Reshaping a minibinder interface, swap by swap

A tryptophan at the very end of the target chain marked this binding site, which also held several arginines. The target was the Regulator of nucleoside diphosphate kinase N-terminal domain-containing protein from Hyphomicrobiales, possibly just one domain of it.

Target sequence: MAAAPPSLEINVLPSATLPDILINSDDYNRVSLLAERASGQMPYVSAYLERELNRAEVCDPWQPAGVSMGQRVMFRLDDEPMQRLGRLIYPNRAFGEKGSVPILGPVGAALIGMHRNSSIEWLDGGRLRTLTVLDYGW

Starting minibinder, 69 residues: PPPPLPPPRRRRRRRLRRRYRELYFRLKRLDNAIDDAVEEYGMDPEIAERLYEVLDKINDALFDARRRL

Structure prediction before any mutation:
Amino acid sequence: MAAAPPSLEINVLPSATLPDILINSDDYNRVSLLAERASGQMPYVSAYLERELNRAEVCDPWQPAGVSMGQRVMFRLDDEPMQRLGRLIYPNRAFGEKGSVPILGPVGAALIGMHRNSSIEWLDGGRLRTLTVLDYGW
Amino acid sequence: PPPPLPPPRRRRRRRLRRRYRELYFRLKRLDNAIDDAVEEYGMDPEIAERLYEVLDKINDALFDARRRL
């Protein structure tokens, strides 16, 4: 049986395929404030973060969560053969460190709260992007 | 009393993983406290940047250590 290519419907997946996300309460509160403050200048990322935060499960800061702020995250974009390693950061951090992933960027906003081996798809400037989380801290 | 027997390798690995999580949570609270110091108390951004660099190195070491378990 030959593998068929994914249909157009699979490439433009509806919200029903969104992975569960688990965010600690400290990140939840700070990212929520950032999303509100960014709504005028970055309306698409702000709206995306607000949707993700509204559906997220929230845990205590000392409990394991998904991808958390300040952590290095190993992830794969689309079907690229090489994995990437980045640190999810707040905007007040210097961006001089190579591999920083800002929370107010499309990759950073997609990463927050994701579990290992989960994937999410979204539109970034009309392009379908897929992000898969491979590893992160605790 | 005599020292307890060492735990099995699997149990020792789980306890060490828990300790790494505890360190991550403490580092995260420090990171948030630096953010607050900059935003609410006017900490010099150059000092904050140096503190962040130290925290990042510790996080990197913990990430690497956990992956070796």
């Amino acid at each position: 049986m030959a593998a068929a290519p994914p249909s157009l419907e699979i490439n433009v997946l509806p919200s029903a395929t969104l992975p569960d996300i688990l965010i600690n309460s400290d990140d939840y509160n700070r990212v929520s404030l950032l999303a509100e403050r960014a709504s005028g200048q970055m309306p698409y990322v702000s709206a995306y973060l607000e949707r993700e935060l509204n559906r997220a499960e929230v845990c205590d800061p000392w409990q394991p969560a998904g991808v958390s702020m300040g952590q290095r995250v190993m992830f794969r974009l689309d079907d690229e053969p090489m994995q990437r390693l980045g640190r999810l950061i707040y905007p007040n951090r210097a961006f001089g460190e190579k591999g920083s992933v800002p929370i107010l960027g499309p990759v950073g906003a997609a990463l927050i709260g994701m579990h290992r081996n989960s994937s999410i798809e979204w539109l970034d400037g009309g392009r379908l992007r897929t992000l898969t989380v491979l590893d992160y801290g605790w | 009393p005599p020292p307890p027997l060492p735990p099995p390798r699997r149990r020792r690995r789980r306890r060490l993983r828990r300790r790494y999580r505890e360190l991550y949570f403490r580092l995260k609270r420090l990171d948030n406290a630096i953010d607050d110091a900059v935003e609410e108390y006017g900490m010099d951004p150059e000092i904050a940047e140096r503190l962040y660099e130290v925290l990042d190195k510790i996080n990197d070491a913990l990430f690497d250590a956990r992956r070796r378990l």

All structures here were modeled, so read every effect on binding as a prediction rather than a measurement.

The binder met the target with two helices. Helix 1 touched target Trp138, Pro61 and Arg30, while helix 2 offered aspartates to target Arg72, Arg87 and Arg93. Each trial applied its swaps to the best design so far, called the reference.

1. The first trial modeled R29I in helix 1 with Y52I in helix 2, and predicted binding fell. Binder Arg29 had formed a salt bridge with target Asp26, and binder Tyr52 had hydrogen-bonded to target Asn92. Isoleucine's side chain can do neither, a plausible cost, although the variant could not be placed reliably on the target.

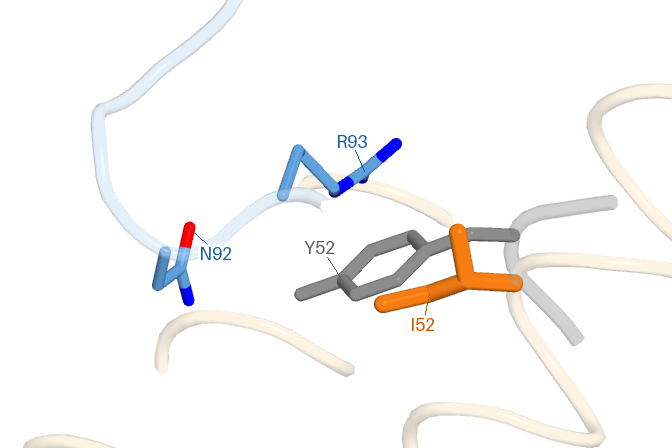
Y52I near target Asn92 and Arg93, with the old side chain gray, the new one orange and target residues blue. These views use one predicted model apiece and draw its polar contacts as dashes; the discussion ignores those that don't recur across predictions.

2. Given K28Q and D35N in helix 1, the variant was expected to surpass the reference in binding. Binder Gln28 replaced a salt bridge to target Asp27 with hydrogen bonds to Asp27 and Asn24. Binder Asn35 gave up the bridge to target Arg30 but still hydrogen-bonded to Asn92. Neutral amides apparently sufficed here, and both swaps were carried forward.

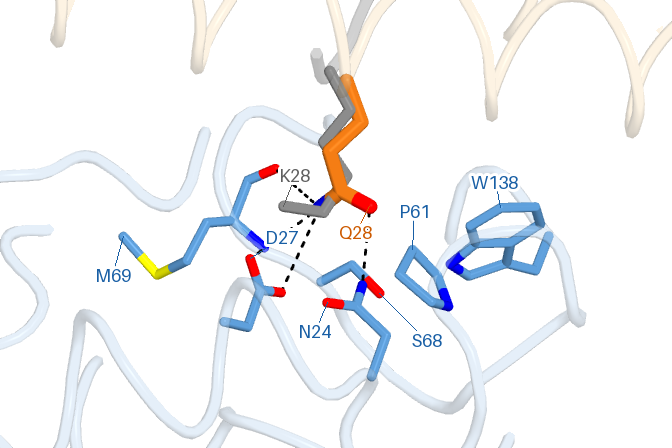
K28Q among target Asn24, Asp27 and Met69.

3. With Y24N and Q28W in helix 1, the design was predicted to bind far worse. Binder Tyr24 had rested against target Gly137 and Trp138, and binder Gln28 had hydrogen-bonded to target Asn24, Asp27 and the Met69 backbone. No dependable arrangement emerged, perhaps because tryptophan was too bulky for the glutamine's niche.

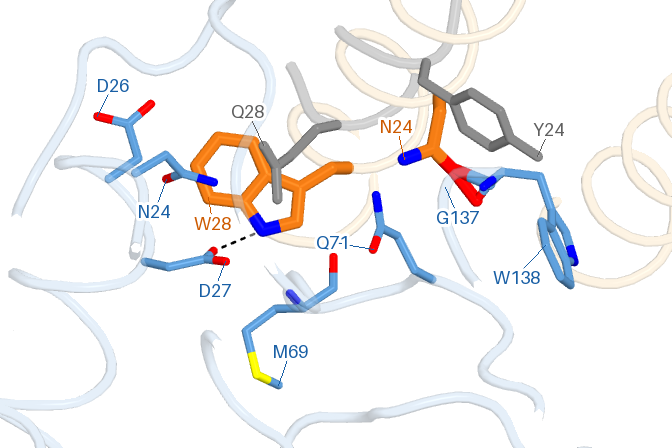
Q28W and Y24N with target Asp27, Met69 and Trp138.

4. In the variant combining Y24G in helix 1 with N59K and R67I in helix 2, modeled binding was stronger than the reference's. Binder Gly24 only grazed target Trp138, but binder Gln28 now nestled against Trp138 and Met69, possibly using room the tyrosine had vacated. Binder Lys59 leaned on target Arg87 despite their like charges, and R67I removed a salt bridge to target Asp135. No swap could be credited alone, and all three entered the reference.

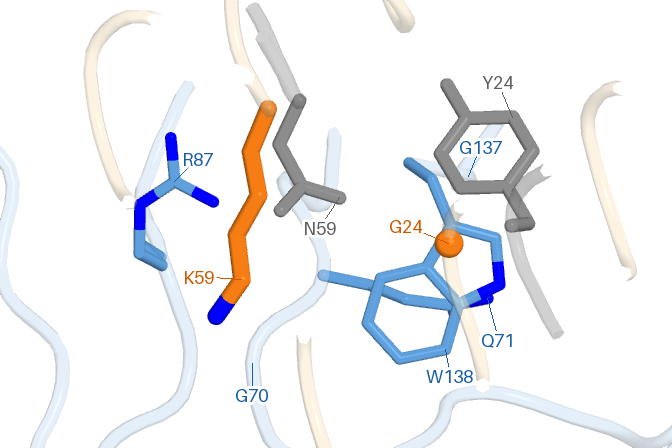
N59K and Y24G beside target Arg87, Gly137 and Trp138.

5. For D56E with F63L, both in helix 2, expected binding was far weaker than the reference's. Binder Asp56 had bridged target Arg87 and Arg93, while binder Phe63 had lain against target Arg72, Leu85 and the chain's end. The variant's placement was too uncertain to show which change mattered.

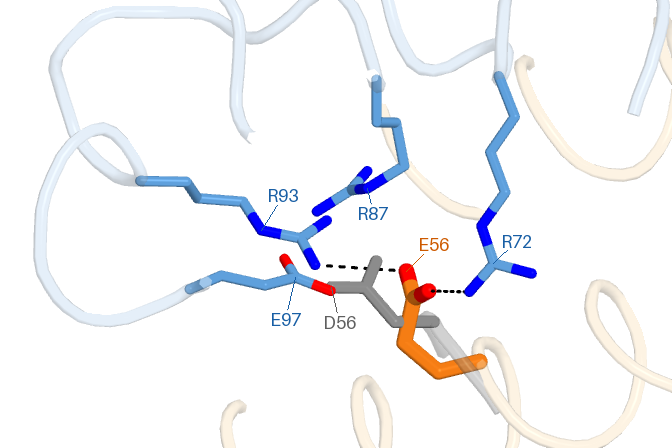
D56E among target Arg87, Arg93 and Glu97.

6. Modeling D31E in helix 1 with K59L in helix 2 appeared to leave binding about unchanged. Binder Glu31 preserved the salt bridge to target Arg93, suggesting that either acid could serve. Binder Leu59 relieved the crowding of positive charges but only brushed target Arg87. Gains and losses may have canceled, and neither swap was kept.

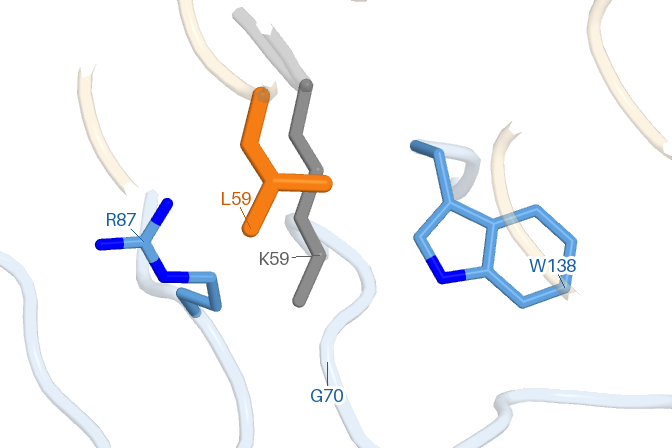
K59L near target Gly70, Arg87 and Trp138.

7. Given D56E and K59A in helix 2, binding was expected to fall short of the reference's. Binder Glu56 lost the bridges to target Arg87 and Arg93 and lay against the similarly charged Glu97, while binder Ala59 no longer leaned on target Arg87. The longer acid seemed to put its charge in a less useful place.

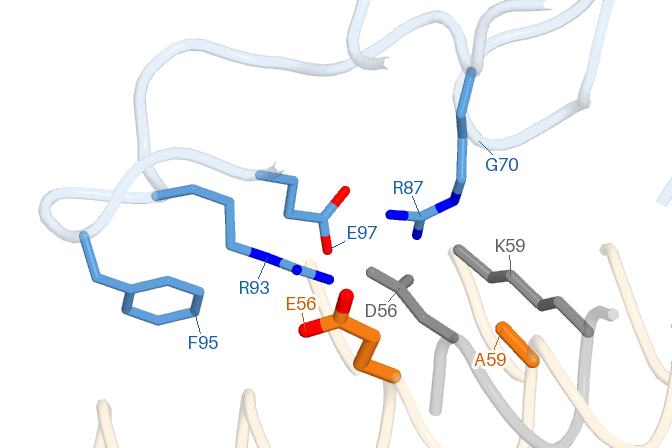
D56E and K59A with target Arg87, Arg93 and Glu97.

8. With Q28W in helix 1 and R66S in helix 2, the prediction was much poorer binding. No trustworthy complex formed. Binder Arg66 had paired with target Asp135, a salt bridge serine cannot make. Tryptophan at binder position 28 had now accompanied two large losses, suggesting limited room beside target Met69 and Trp138.

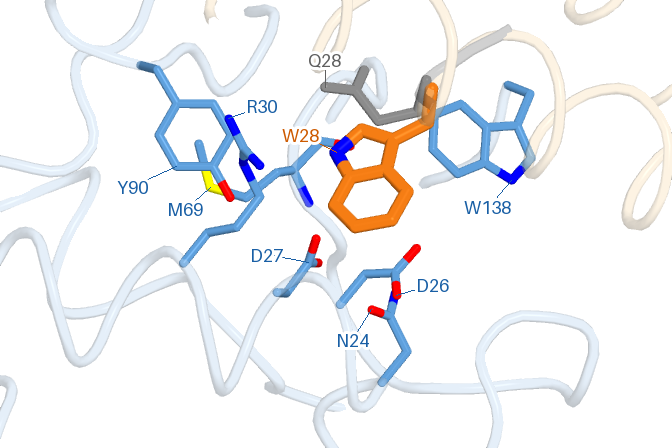
Q28W laid onto the earlier design's pose, near target Met69 and Trp138.

9. In the variant carrying R29Y and D31I in helix 1 and D60Y in helix 2, computed binding was far weaker than the reference's. The old residues had formed salt bridges, binder Arg29 with target Asp26, binder Asp31 with target Arg93, and binder Asp60 with target Arg72 and Arg87. Removing those charges together probably explained why the binder found no clear seat.

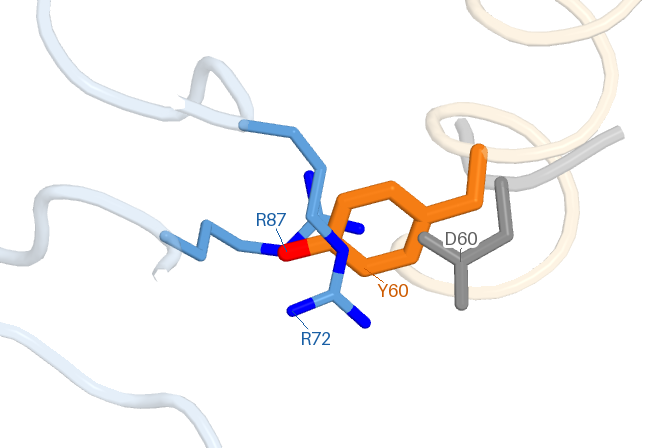
D60Y overlaid on the earlier design's pose, beside target Arg72 and Arg87.

10. For F25W, N35Y and E39V in helix 1, expected binding dropped far below the reference's. Binder Phe25 had touched target Asp26 and Pro61, binder Asn35 had hydrogen-bonded to target Asn92, and binder Glu39 had made little contact. The larger rings may not have fitted, though the new geometry remained unresolved.

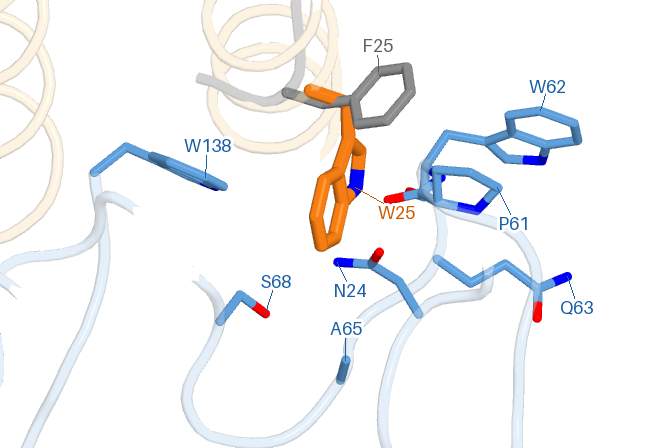
F25W set onto the earlier design's pose, near target Pro61, Trp62 and Gln63.

11. This trial modeled N35E in helix 1 with D60E in helix 2, and the pair appeared to impair binding. Binder Glu35 gained a salt bridge to target Arg30, and binder Glu60 retained both arginine partners. However, binder Asp56 lost its hold on target Arg87, so the longer acids may have helped locally at another contact's expense.

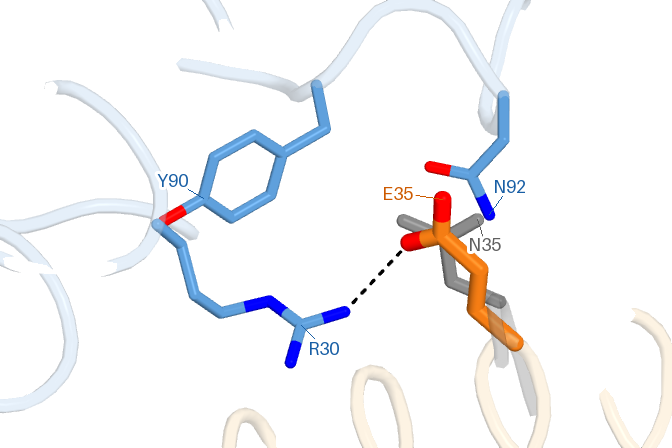
N35E with target Arg30, Tyr90 and Asn92.

12. Given G24A in helix 1 and D56L in helix 2, binding was expected to trail the reference's by a wide margin. Binder Ala24 gained contact with target Trp138. Binder Leu56 still touched target Arg87 but could bridge neither it nor Arg93, which suggested that nonpolar contact was a poor substitute for charge pairing there.

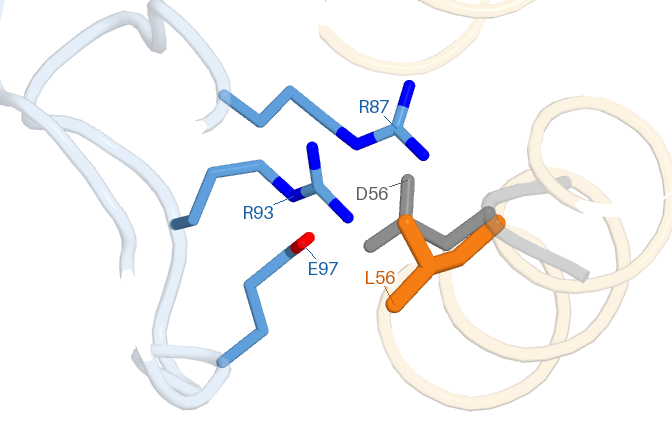
D56L among target Arg87, Arg93 and Glu97.

13. With F25P and D31H in helix 1 and L62V in helix 2, the design was predicted to bind far worse. Its position on the target was indeterminate, leaving only chemical guesses. Proline can disrupt a helix, histidine lacks the negative charge that paired with target Arg93, and valine shortened a side chain that had reached target Trp138.

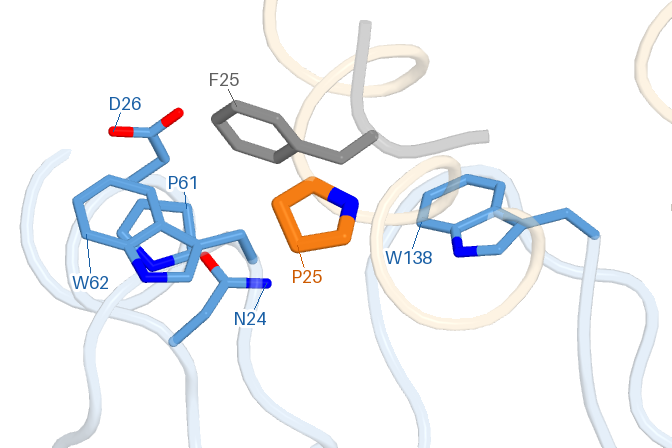
F25P superimposed on the earlier design's pose, near target Asp26, Pro61 and Trp62.

14. In the variant with R21D and G24F in helix 1, modeled binding was much weaker than the reference's. Both new side chains pressed on target Trp138, but binder position 21 left target Pro64, and binder Asp56 lost its bridge to target Arg87. Crowding the tryptophan may have shifted the binder away from more useful contacts.

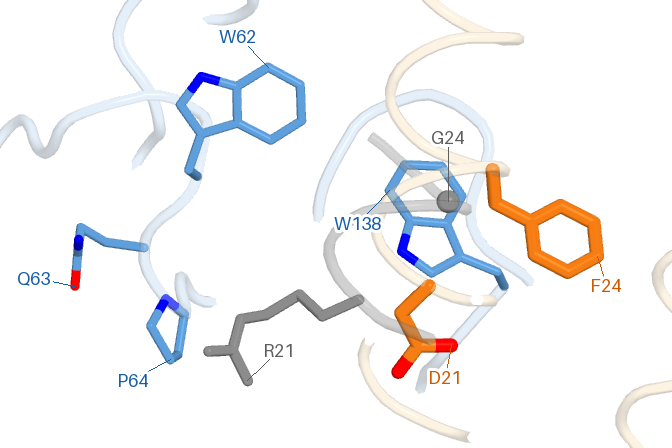
R21D and G24F beside target Trp62, Pro64 and Trp138.

15. For R29W with N35Q in helix 1, expected binding was far below the reference's. No convincing fit was found. Tryptophan could not reproduce binder Arg29's salt bridge to target Asp26, and glutamine may have been too long to copy binder Asn35's hydrogen bond to target Asn92.

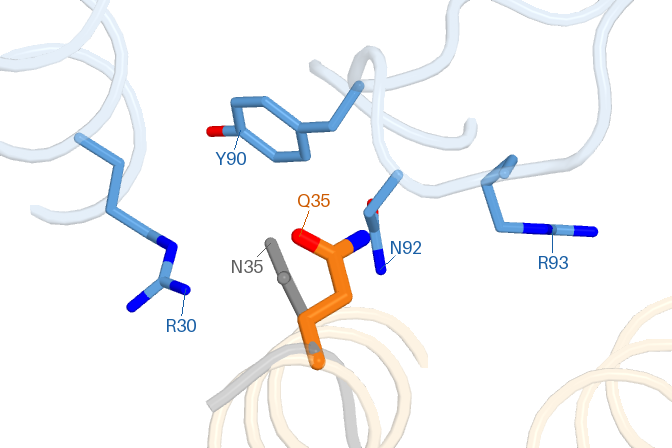
N35Q placed on the earlier design's pose, with target Arg30, Asn92 and Arg93.

16. Modeling F25I in helix 1 with F63S in helix 2 appeared to enhance binding. Binder Ile25 met target Trp62 instead of Asp26 and Pro61, and binder Arg29 also settled against that tryptophan. Binder Ser63 surrendered most of the phenylalanine's contacts, but binder Asp64 gained a salt bridge to target Arg72. Smaller side chains may have let their neighbors engage, and both swaps were kept.

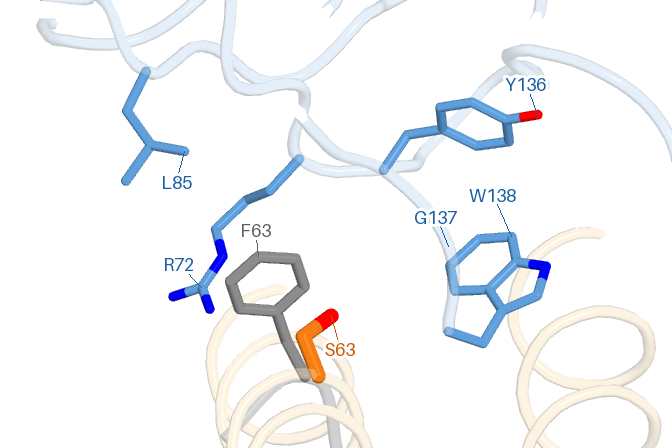
F63S near target Arg72, Leu85 and Trp138.

The design from trial 16 was the best overall. It carried Y24G, F25I, K28Q, D35N, N59K, F63S and R67I, had a confidently modeled interface, and was predicted to bind far better than the start.

Final sequence: PPPPLPPPRRRRRRRLRRRYRELGIRLQRLDNAINDAVEEYGMDPEIAERLYEVLDKIKDALSDARIRL

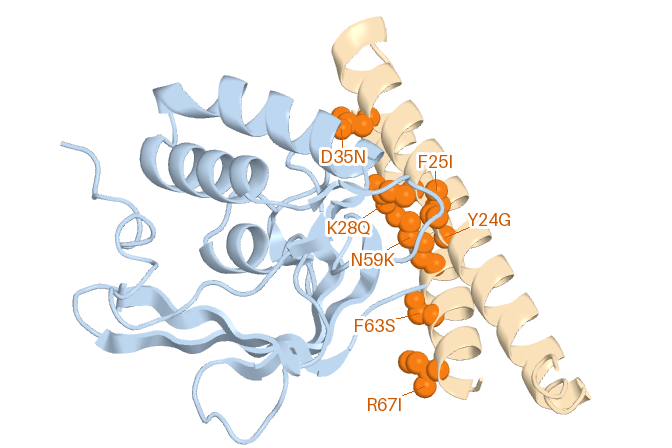
The whole final complex, with the target pale blue, the binder pale orange and side chains that differ from the start as orange spheres.

The predictions favored a binder that answered the target's arginines with acids. Binder Asp56 met target Arg87 and Arg93, binder Asp60 met Arg72 and Arg87, and binder Asp31, Asp36 and Asp64 met Arg93, Arg30 and Arg72, respectively. Glutamate seemed acceptable at position 31, whereas the shorter aspartate looked preferable at 56 and 60. In return, binder Arg29 and Arg66 paired with target Asp26 and Asp135.

Around target Trp62 and Trp138, the predictions favored modest, nonaromatic binder residues: Gly24, Ile25, Gln28, Leu62 and Ser63. A short amide at binder position 35 suited target Asn92. They disfavored tryptophan at 28, renewed bulk at 24, proline within helix 1, and uncharged replacements at 29, 31, 56 or 60. Because swaps always came in groups, each of these preferences remained an inference.